The target is a TlpA family protein disulfide reductase from a Saprospiraceae bacterium.

Target sequence: MIRSDKHIWAVLVLIFQACQHPKCYEVGDFFPPFINMEWIQSPPLKTEDLKNKVVLIRWWTDECVFCSNSADALNEWYNRYHDQGLEILGIYHPKPIDRQPTVEDVRSFARNKAFLFPIGLDMSWKNLAKVWLSCGEKPFTSVSFLLDKNGKIAYIHPGGEYHSAKAEGHEQCNLEYSRIDSIIKVMLNQPIIK

Starting minibinder sequence: DDDDDDDDDDDLLYLIVKIILQSFDHMSPSRKERMKKFLSQVQPDLSPDKAKIVEDLKKAIDNNDLEGYKRAKREINRFREKKKK

Predicted structure:
Amino acid sequence: MIRSDKHIWAVLVLIFQACQHPKCYEVGDFFPPFINMEWIQSPPLKTEDLKNKVVLIRWWTDECVFCSNSADALNEWYNRYHDQGLEILGIYHPKPIDRQPTVEDVRSFARNKAFLFPIGLDMSWKNLAKVWLSCGEKPFTSVSFLLDKNGKIAYIHPGGEYHSAKAEGHEQCNLEYSRIDSIIKVMLNQPIIK
Amino acid sequence: DDDDDDDDDDDLLYLIVKIILQSFDHMSPSRKERMKKFLSQVQPDLSPDKAKIVEDLKKAIDNNDLEGYKRAKREINRFREKKKK
């Protein structure tokens, strides 16, 4: 037998299942409310607390090189723009999904990265699954969503690094930083929409 | 539009099964135990039908039951498809 029908069916089923997924959140969509999110470094946040702010939402984990290399950019933006109306939400997720760090472990991870902004605890990946991973194949879990003052997604960084420092071989990371920085500045200067 | 906790549970369970299937050949005994512990922590928040799927997943992990994972994925996907209507 050159090839069995069960091999053909197995391939077709996998391909077919990969094509049948819900639509992803896109630029122009309203970002959904968080589901059962616990917070550290902040009181519990609701959608109303984010209205009229530019919001950068970044998924991160403790053993992620991309997250470590991006920490300086997040801290720079927070320091520079927070008083002008930028909020940053660092959404922690354990990686792999079955790790079980404690809340105190996550506090330490955030401290080690010098994060002063609110940290959301997506310990089950429920939020990450909803907004990013359930709708198709993604290269990274470390997605960023940039929201305008109405809560609409203005930009999606699909994961990886961004940093302000120019380094040989990291030109794309610097371009990503510059693009996000420019969009933040434009949106901070937009009038509040009722 | 308006999502409830059941929709979000379907997405999470589908993702968990995908991760298990992608790792099937290289999930160590210690990772199997961590995955079962993780599933047990999620299970009390689920509806009875989905809690049953989680119990079947834990059994499939113990038995290296590839077909059990595939059945769970199909069941979860039926919940997701019913909500599209």

Every structure and binding outcome here is computed, not measured.

What happens when the binder takes the substitutions R31Q and F38L in helix 2? R31 forms a salt bridge with the target's D98, and F38 rests against the target's I97, D98 and S124. Predicted binding is weaker, and the variant cannot be placed reliably. Losing a charge pair and an aromatic ring together probably loosens this helix's hold, and the starting design remains the baseline.

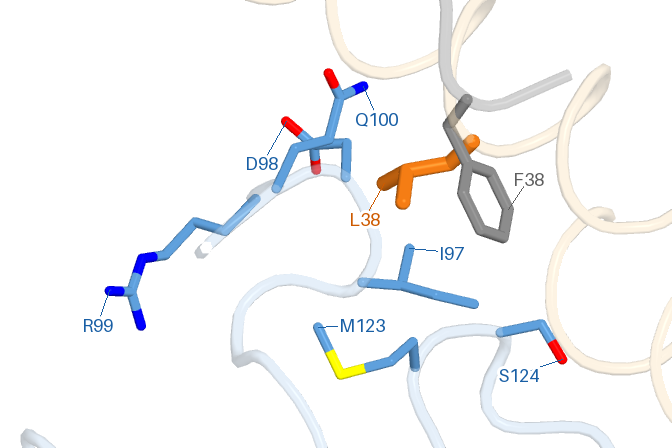
F38L, overlaid on the earlier design's pose near target residues I97, D98 and S124, with the old side chain gray, the new one orange and the target's residues blue. Here and below, any dashes link polar atoms that lie close in one sampled model; only those that persist from model to model count as bonds in the text.

How do L15Q, K37Q and K73R fare? L15 in helix 1 lies against the target's W125, A129 and L133, K37 in helix 2 hydrogen-bonds to its Q100, and K73 in helix 4 grazes its Q17. Predicted affinity decreases, again leaving the binder's position uncertain. A polar glutamine facing three hydrophobic residues is a plausible cause.

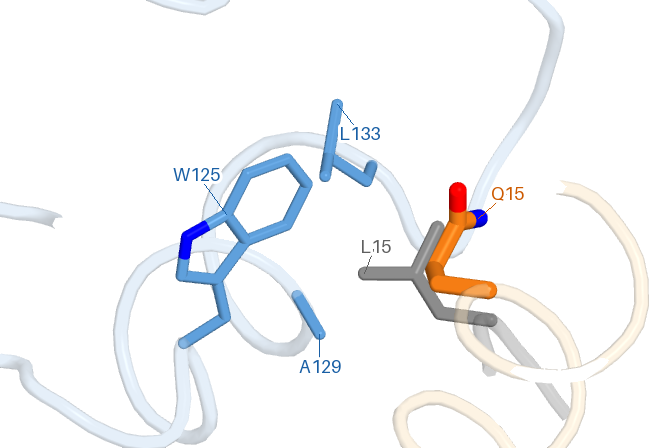
L15Q beside target residues W125, A129 and L133.

The next trial makes R34S and F38Y in helix 2, where R34 forms a salt bridge with the target's D98 and a backbone hydrogen bond with Q100, and F38 meets I97, D98 and S124. What is the effect? Predicted binding is stronger, and both substitutions enter the baseline. The small S34 hydrogen-bonds to D98, while Y38 keeps the ring's contacts and adds a hydrogen bond to the backbone of S124. Either new bond may contribute.

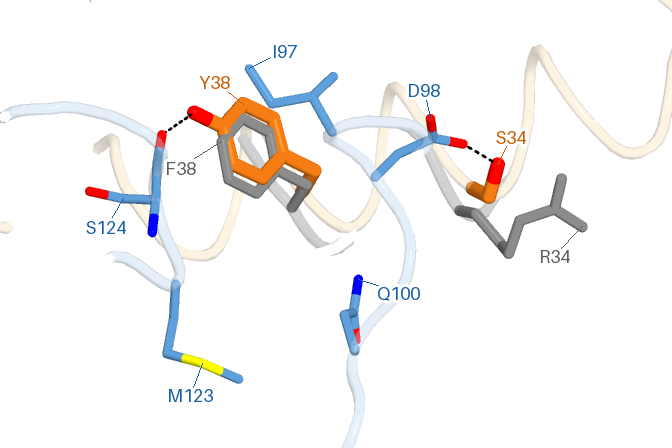
F38Y and R34S with target residues I97, D98, Q100 and S124.

What about D9E, M35L and K84V? D9 in helix 1 forms a salt bridge with the target's K126, M35 in helix 2 touches its D98, and K84 in the tail brushes its Q20, H21 and P22. Predicted affinity falls sharply, so the baseline stands. L35 still touches D98, but neither E9 nor V84 holds a steady contact. Glutamate keeps the charge, yet its extra length may suit the pairing with K126 poorly.

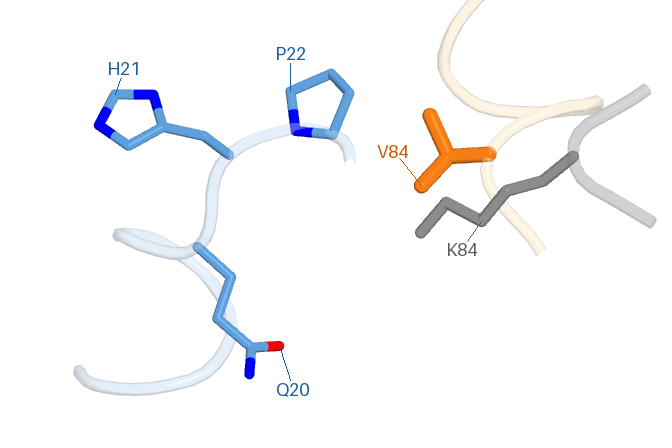
K84V near target residues Q20, H21 and P22.

Suppose the binder takes L15V, K18R and K37R. L15 sits on the target's W125, A129 and L133, K18 in the same helix only skims L133, G136 and E137, and K37 leans on Q100. How does it do? Predicted binding is much stronger, and all three carry forward.

V15 keeps the hydrophobic contacts and adds the target's S134. R18 hydrogen-bonds to the backbone of L133 and forms a salt bridge with E137, while R37 stays against Q100. The binder's D11 also gains a hydrogen bond to S134. A smaller, still nonpolar residue at 15 may let helix 1 settle closer, with arginine offering more hydrogen-bond donors than lysine, though the credit cannot be divided.

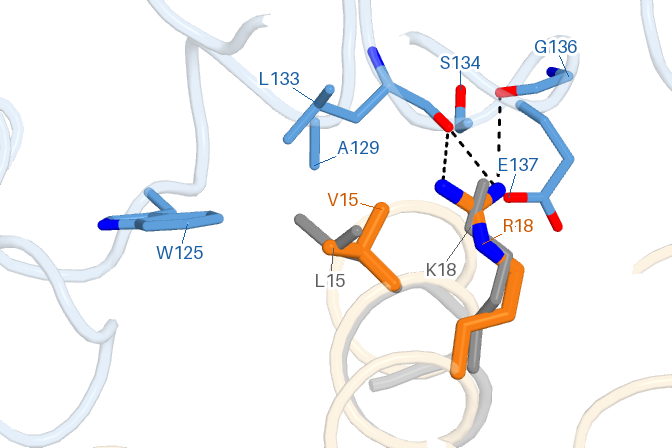
L15V and K18R with target residues W125, A129, L133, S134 and E137.

What comes of S47A in a loop, D56N in helix 3 and K84A in the tail, none of which currently has a steady contact with the target? Predicted affinity increases, making this the new baseline. A84 now touches the target's H21, perhaps because a short, uncharged side chain fits there more easily. A47 and N56 make no lasting contact, so any contribution from them is probably indirect.

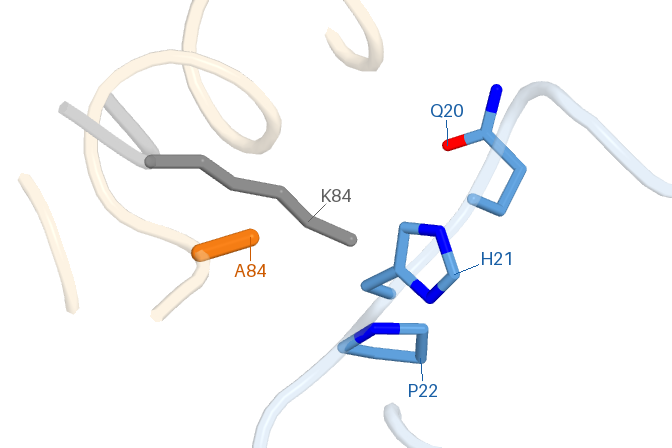
K84A near target residues Q20, H21 and P22.

D9 pairs with the target's K126, and Q41 in helix 2 hydrogen-bonds to its Q100. What do D9V and Q41D do? The result is weaker predicted binding, and neither is kept. Valine cannot form the salt bridge, and the shorter D41 hardly reaches Q100. The binder's V15 and R80 also lose contact with W125 and S134 respectively, suggesting a wider shift.

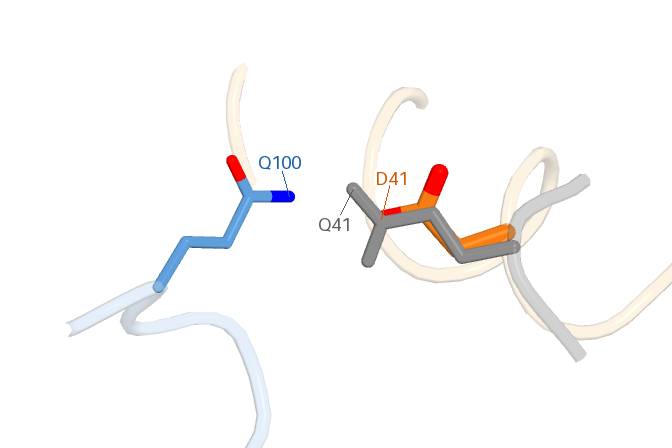
Q41D beside target residue Q100.

How does the design respond to D5E, M35F and D62S? M35 touches the target's D98, while D5 in helix 1 and D62 in helix 3 have no regular partner there. Predicted affinity drops, and the baseline holds. E5 and S62 stay out of contact. F35 reaches I97 as well as D98, but the binder's V15 loses W125, so the bulky ring may disturb the neighboring helix's fit.

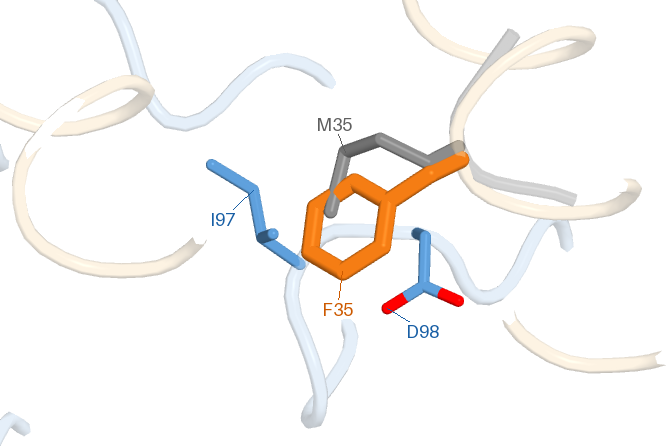
M35F with target residues I97 and D98.

Now pair M35F, at the D98 contact, with D11I. In helix 1, D11 touches the target's A129, K130 and S134 and hydrogen-bonds to S134. Which way does this trial go? Predicted binding is far weaker, and the pair is dropped. I11 keeps only A129, and F35 touches only D98. The binder's Y14 and V15 lose S134 and W125 respectively, and R80 loses its hydrogen bond to the S134 backbone. Removing aspartate's polar group may unsettle this whole cluster.

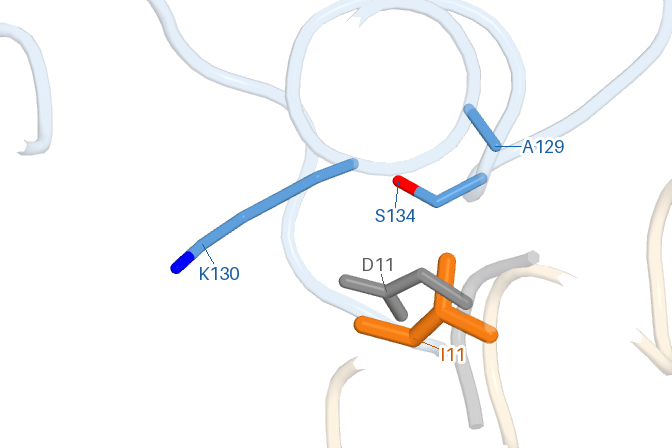
D11I among target residues A129, K130 and S134.

What follows from Y38F and F79L? Y38 lies against the target's I97, D98 and S124 and hydrogen-bonds to the S124 backbone, while F79 in helix 4 has no stable target contact. Predicted affinity is lower, leaving the baseline in place. F38 touches the same residues but lacks the hydroxyl for that bond. This is the likeliest cause, although L79, still out of contact, could affect the binder's fold.

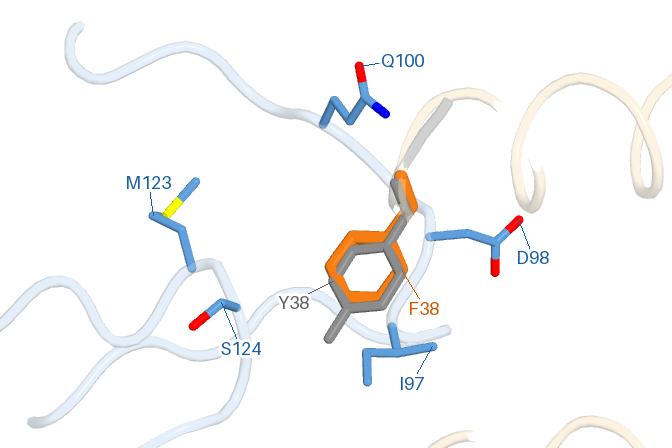
Y38F with target residues I97, D98 and S124.

D9 pairs with the target's K126, R18 hydrogen-bonds to the backbone of its L133 and G136, and A84 touches its H21. Where do D9P, R18F and A84N lead? Predicted binding weakens greatly, no dependable placement emerges, and all three are discarded. Proline removes a charge and can distort a helix, and phenylalanine cannot replace arginine's hydrogen bonds, so several causes are possible.

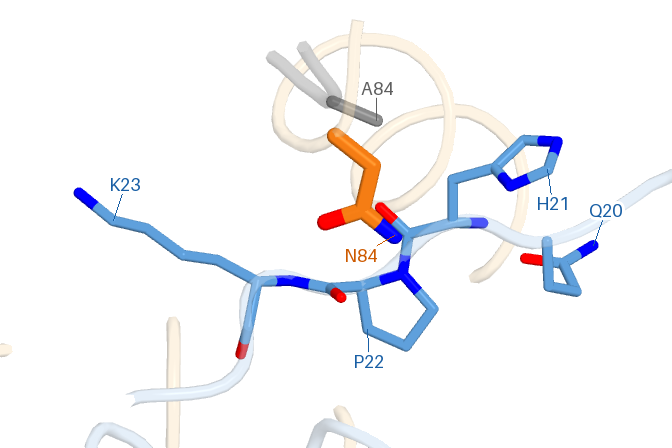
A84N, overlaid on the earlier design's pose near target residues Q20, H21, P22 and K23.

How about D2G, I16L and V42T? D2, near the N-terminus, has no steady contact, while I16 in helix 1 and V42 in helix 2 lightly brush the target's I97 and S124 respectively. Predicted affinity decreases steeply, and the baseline stays. G2 and T42 hold no contact, and L16 still only brushes I97. Elsewhere, the binder's V15 loses W125 and R80 no longer rests on S134. The substituted residues' own contacts do not explain so large a loss.

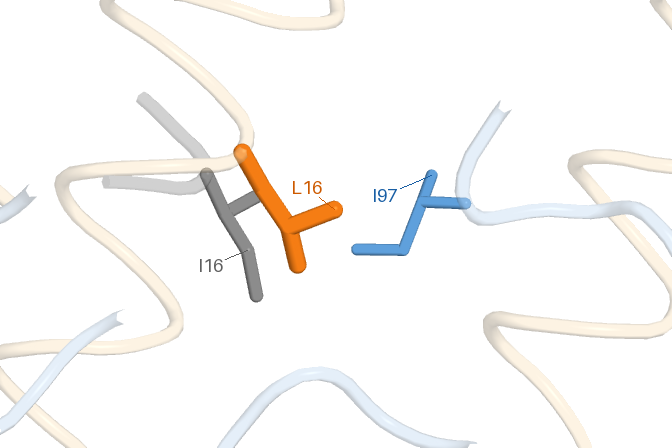
I16L near target residue I97.

What happens with D2L, D9E and R37W? D2 is out of contact, D9 pairs with the target's K126, and R37 now only grazes its Q100. Predicted binding is much weaker, so none is adopted. L2 finds no partner, W37 lies against Q100, and E9 scarcely reaches K126. The binder's D8 and R31 gain contacts with K126 and P96 respectively, but D11 loses A129, K130 and its hydrogen bond to S134. The gains apparently cannot offset the lost polar anchors of helix 1.

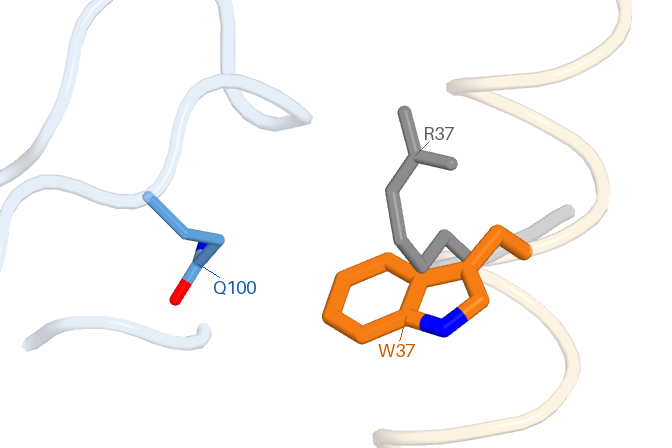
R37W beside target residue Q100.

Consider Q22Y, Y38F and Q41N. Q22 in helix 1 skims the target's E137, Y38 hydrogen-bonds to its S124 backbone, and Q41 hydrogen-bonds to its Q100. What is the net result? Predicted affinity declines, and the baseline is retained. Y22 gains a hydrogen bond to E137 and N41 preserves the one to Q100, which leaves the missing hydroxyl at 38 as the leading suspect.

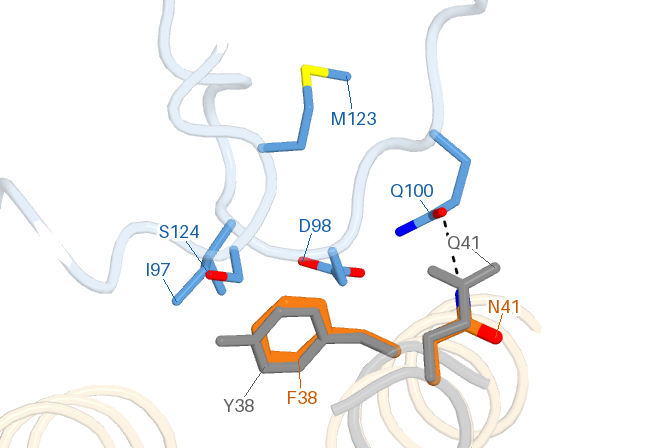
Y38F and Q41N with target residues I97, D98, Q100 and S124.

And if Y38F comes with Y14D and K52Q? Y38 makes its bond to the target's S124, Y14 in helix 1 rests on its S134, and K52 in helix 3 has no steady partner. Predicted binding is weaker, and the variant is set aside. F38 again lacks the bond, Q52 stays out of contact, and D14 hardly meets S134. The binder's D11 loses K130 and its hydrogen bond to S134, and V15 loses S134 too. Both helices probably share in the loss.

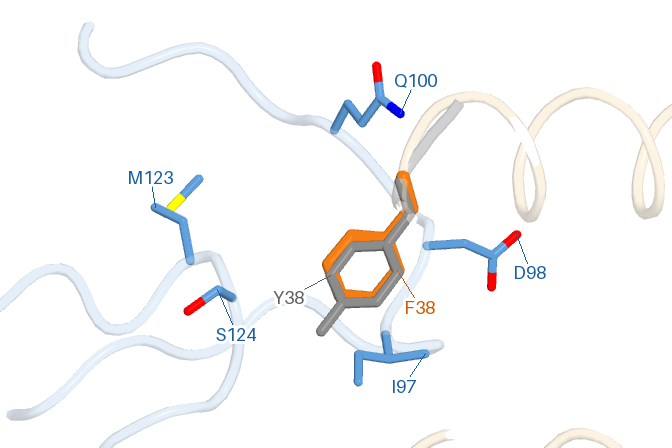
Y38F alongside target residues I97, D98 and S124.

What do D11S, Q41E and E81Y bring? D11 touches the target's A129 and K130 and hydrogen-bonds to S134, Q41 hydrogen-bonds to Q100, and E81 in helix 4 has no lasting contact. Predicted affinity decreases greatly, and the baseline is unchanged. Y81 reaches the target's H21, but S11 keeps only A129, E41 is left grazing Q100, and the binder's R80 no longer rests on S134. Serine, like isoleucine, fails to reproduce aspartate's contacts, suggesting that polarity alone is not enough at 11.

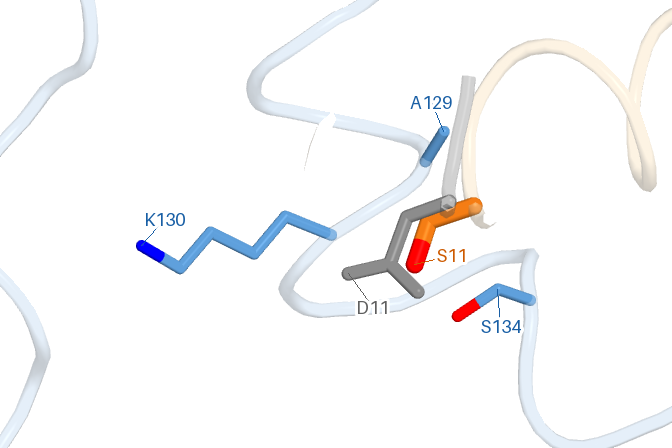
D11S among target residues A129, K130 and S134.

The best design carries L15V, K18R, R34S, K37R, F38Y, S47A, D56N and K84A. Its predicted binding is much stronger than the starting design's, and its interface is modelled with confidence.

Final sequence: DDDDDDDDDDDLLYVIVRIILQSFDHMSPSRKESMKRYLSQVQPDLAPDKAKIVENLKKAIDNNDLEGYKRAKREINRFREKKAK

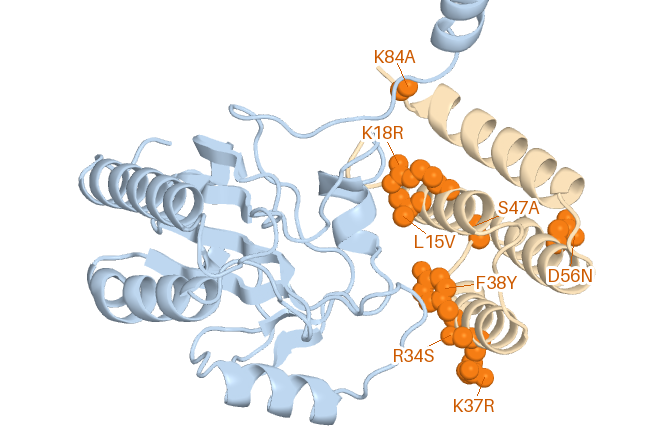
The whole final complex, with the target pale blue, the binder pale orange and the side chains that differ from the start as orange spheres.

Along binder helix 1, the predictions favor a nonpolar center with polar anchors around it. L12, a compact V15 and I19 gather around the target's W125, with V15 also covering A129 and L133. D8 and D9 pair with the target's K130 and K126, D11 and Y14 meet S134, and R18 hydrogen-bonds to the backbone of L133 and G136.

On helix 2, they favor tyrosine at 38, with its ring against the target's I97 and D98 and its hydroxyl available to the S124 backbone. R31, S34 and M35 surround the target's D98, and an amide at 41 hydrogen-bonds to Q100. Near the binder's C-terminus, R80 holds the target's P22 and S134, and a small A84 meets H21.

Because the substitutions all come in groups, each preference is an inference. The predictions argue against replacing the aspartates at 9 and 11, even with glutamate at 9, and against a polar residue at 15, leucine or phenylalanine at 35, an acid at 41, or losing the hydroxyl at 38. They favor keeping these anchors over trading them for new contacts at the edge.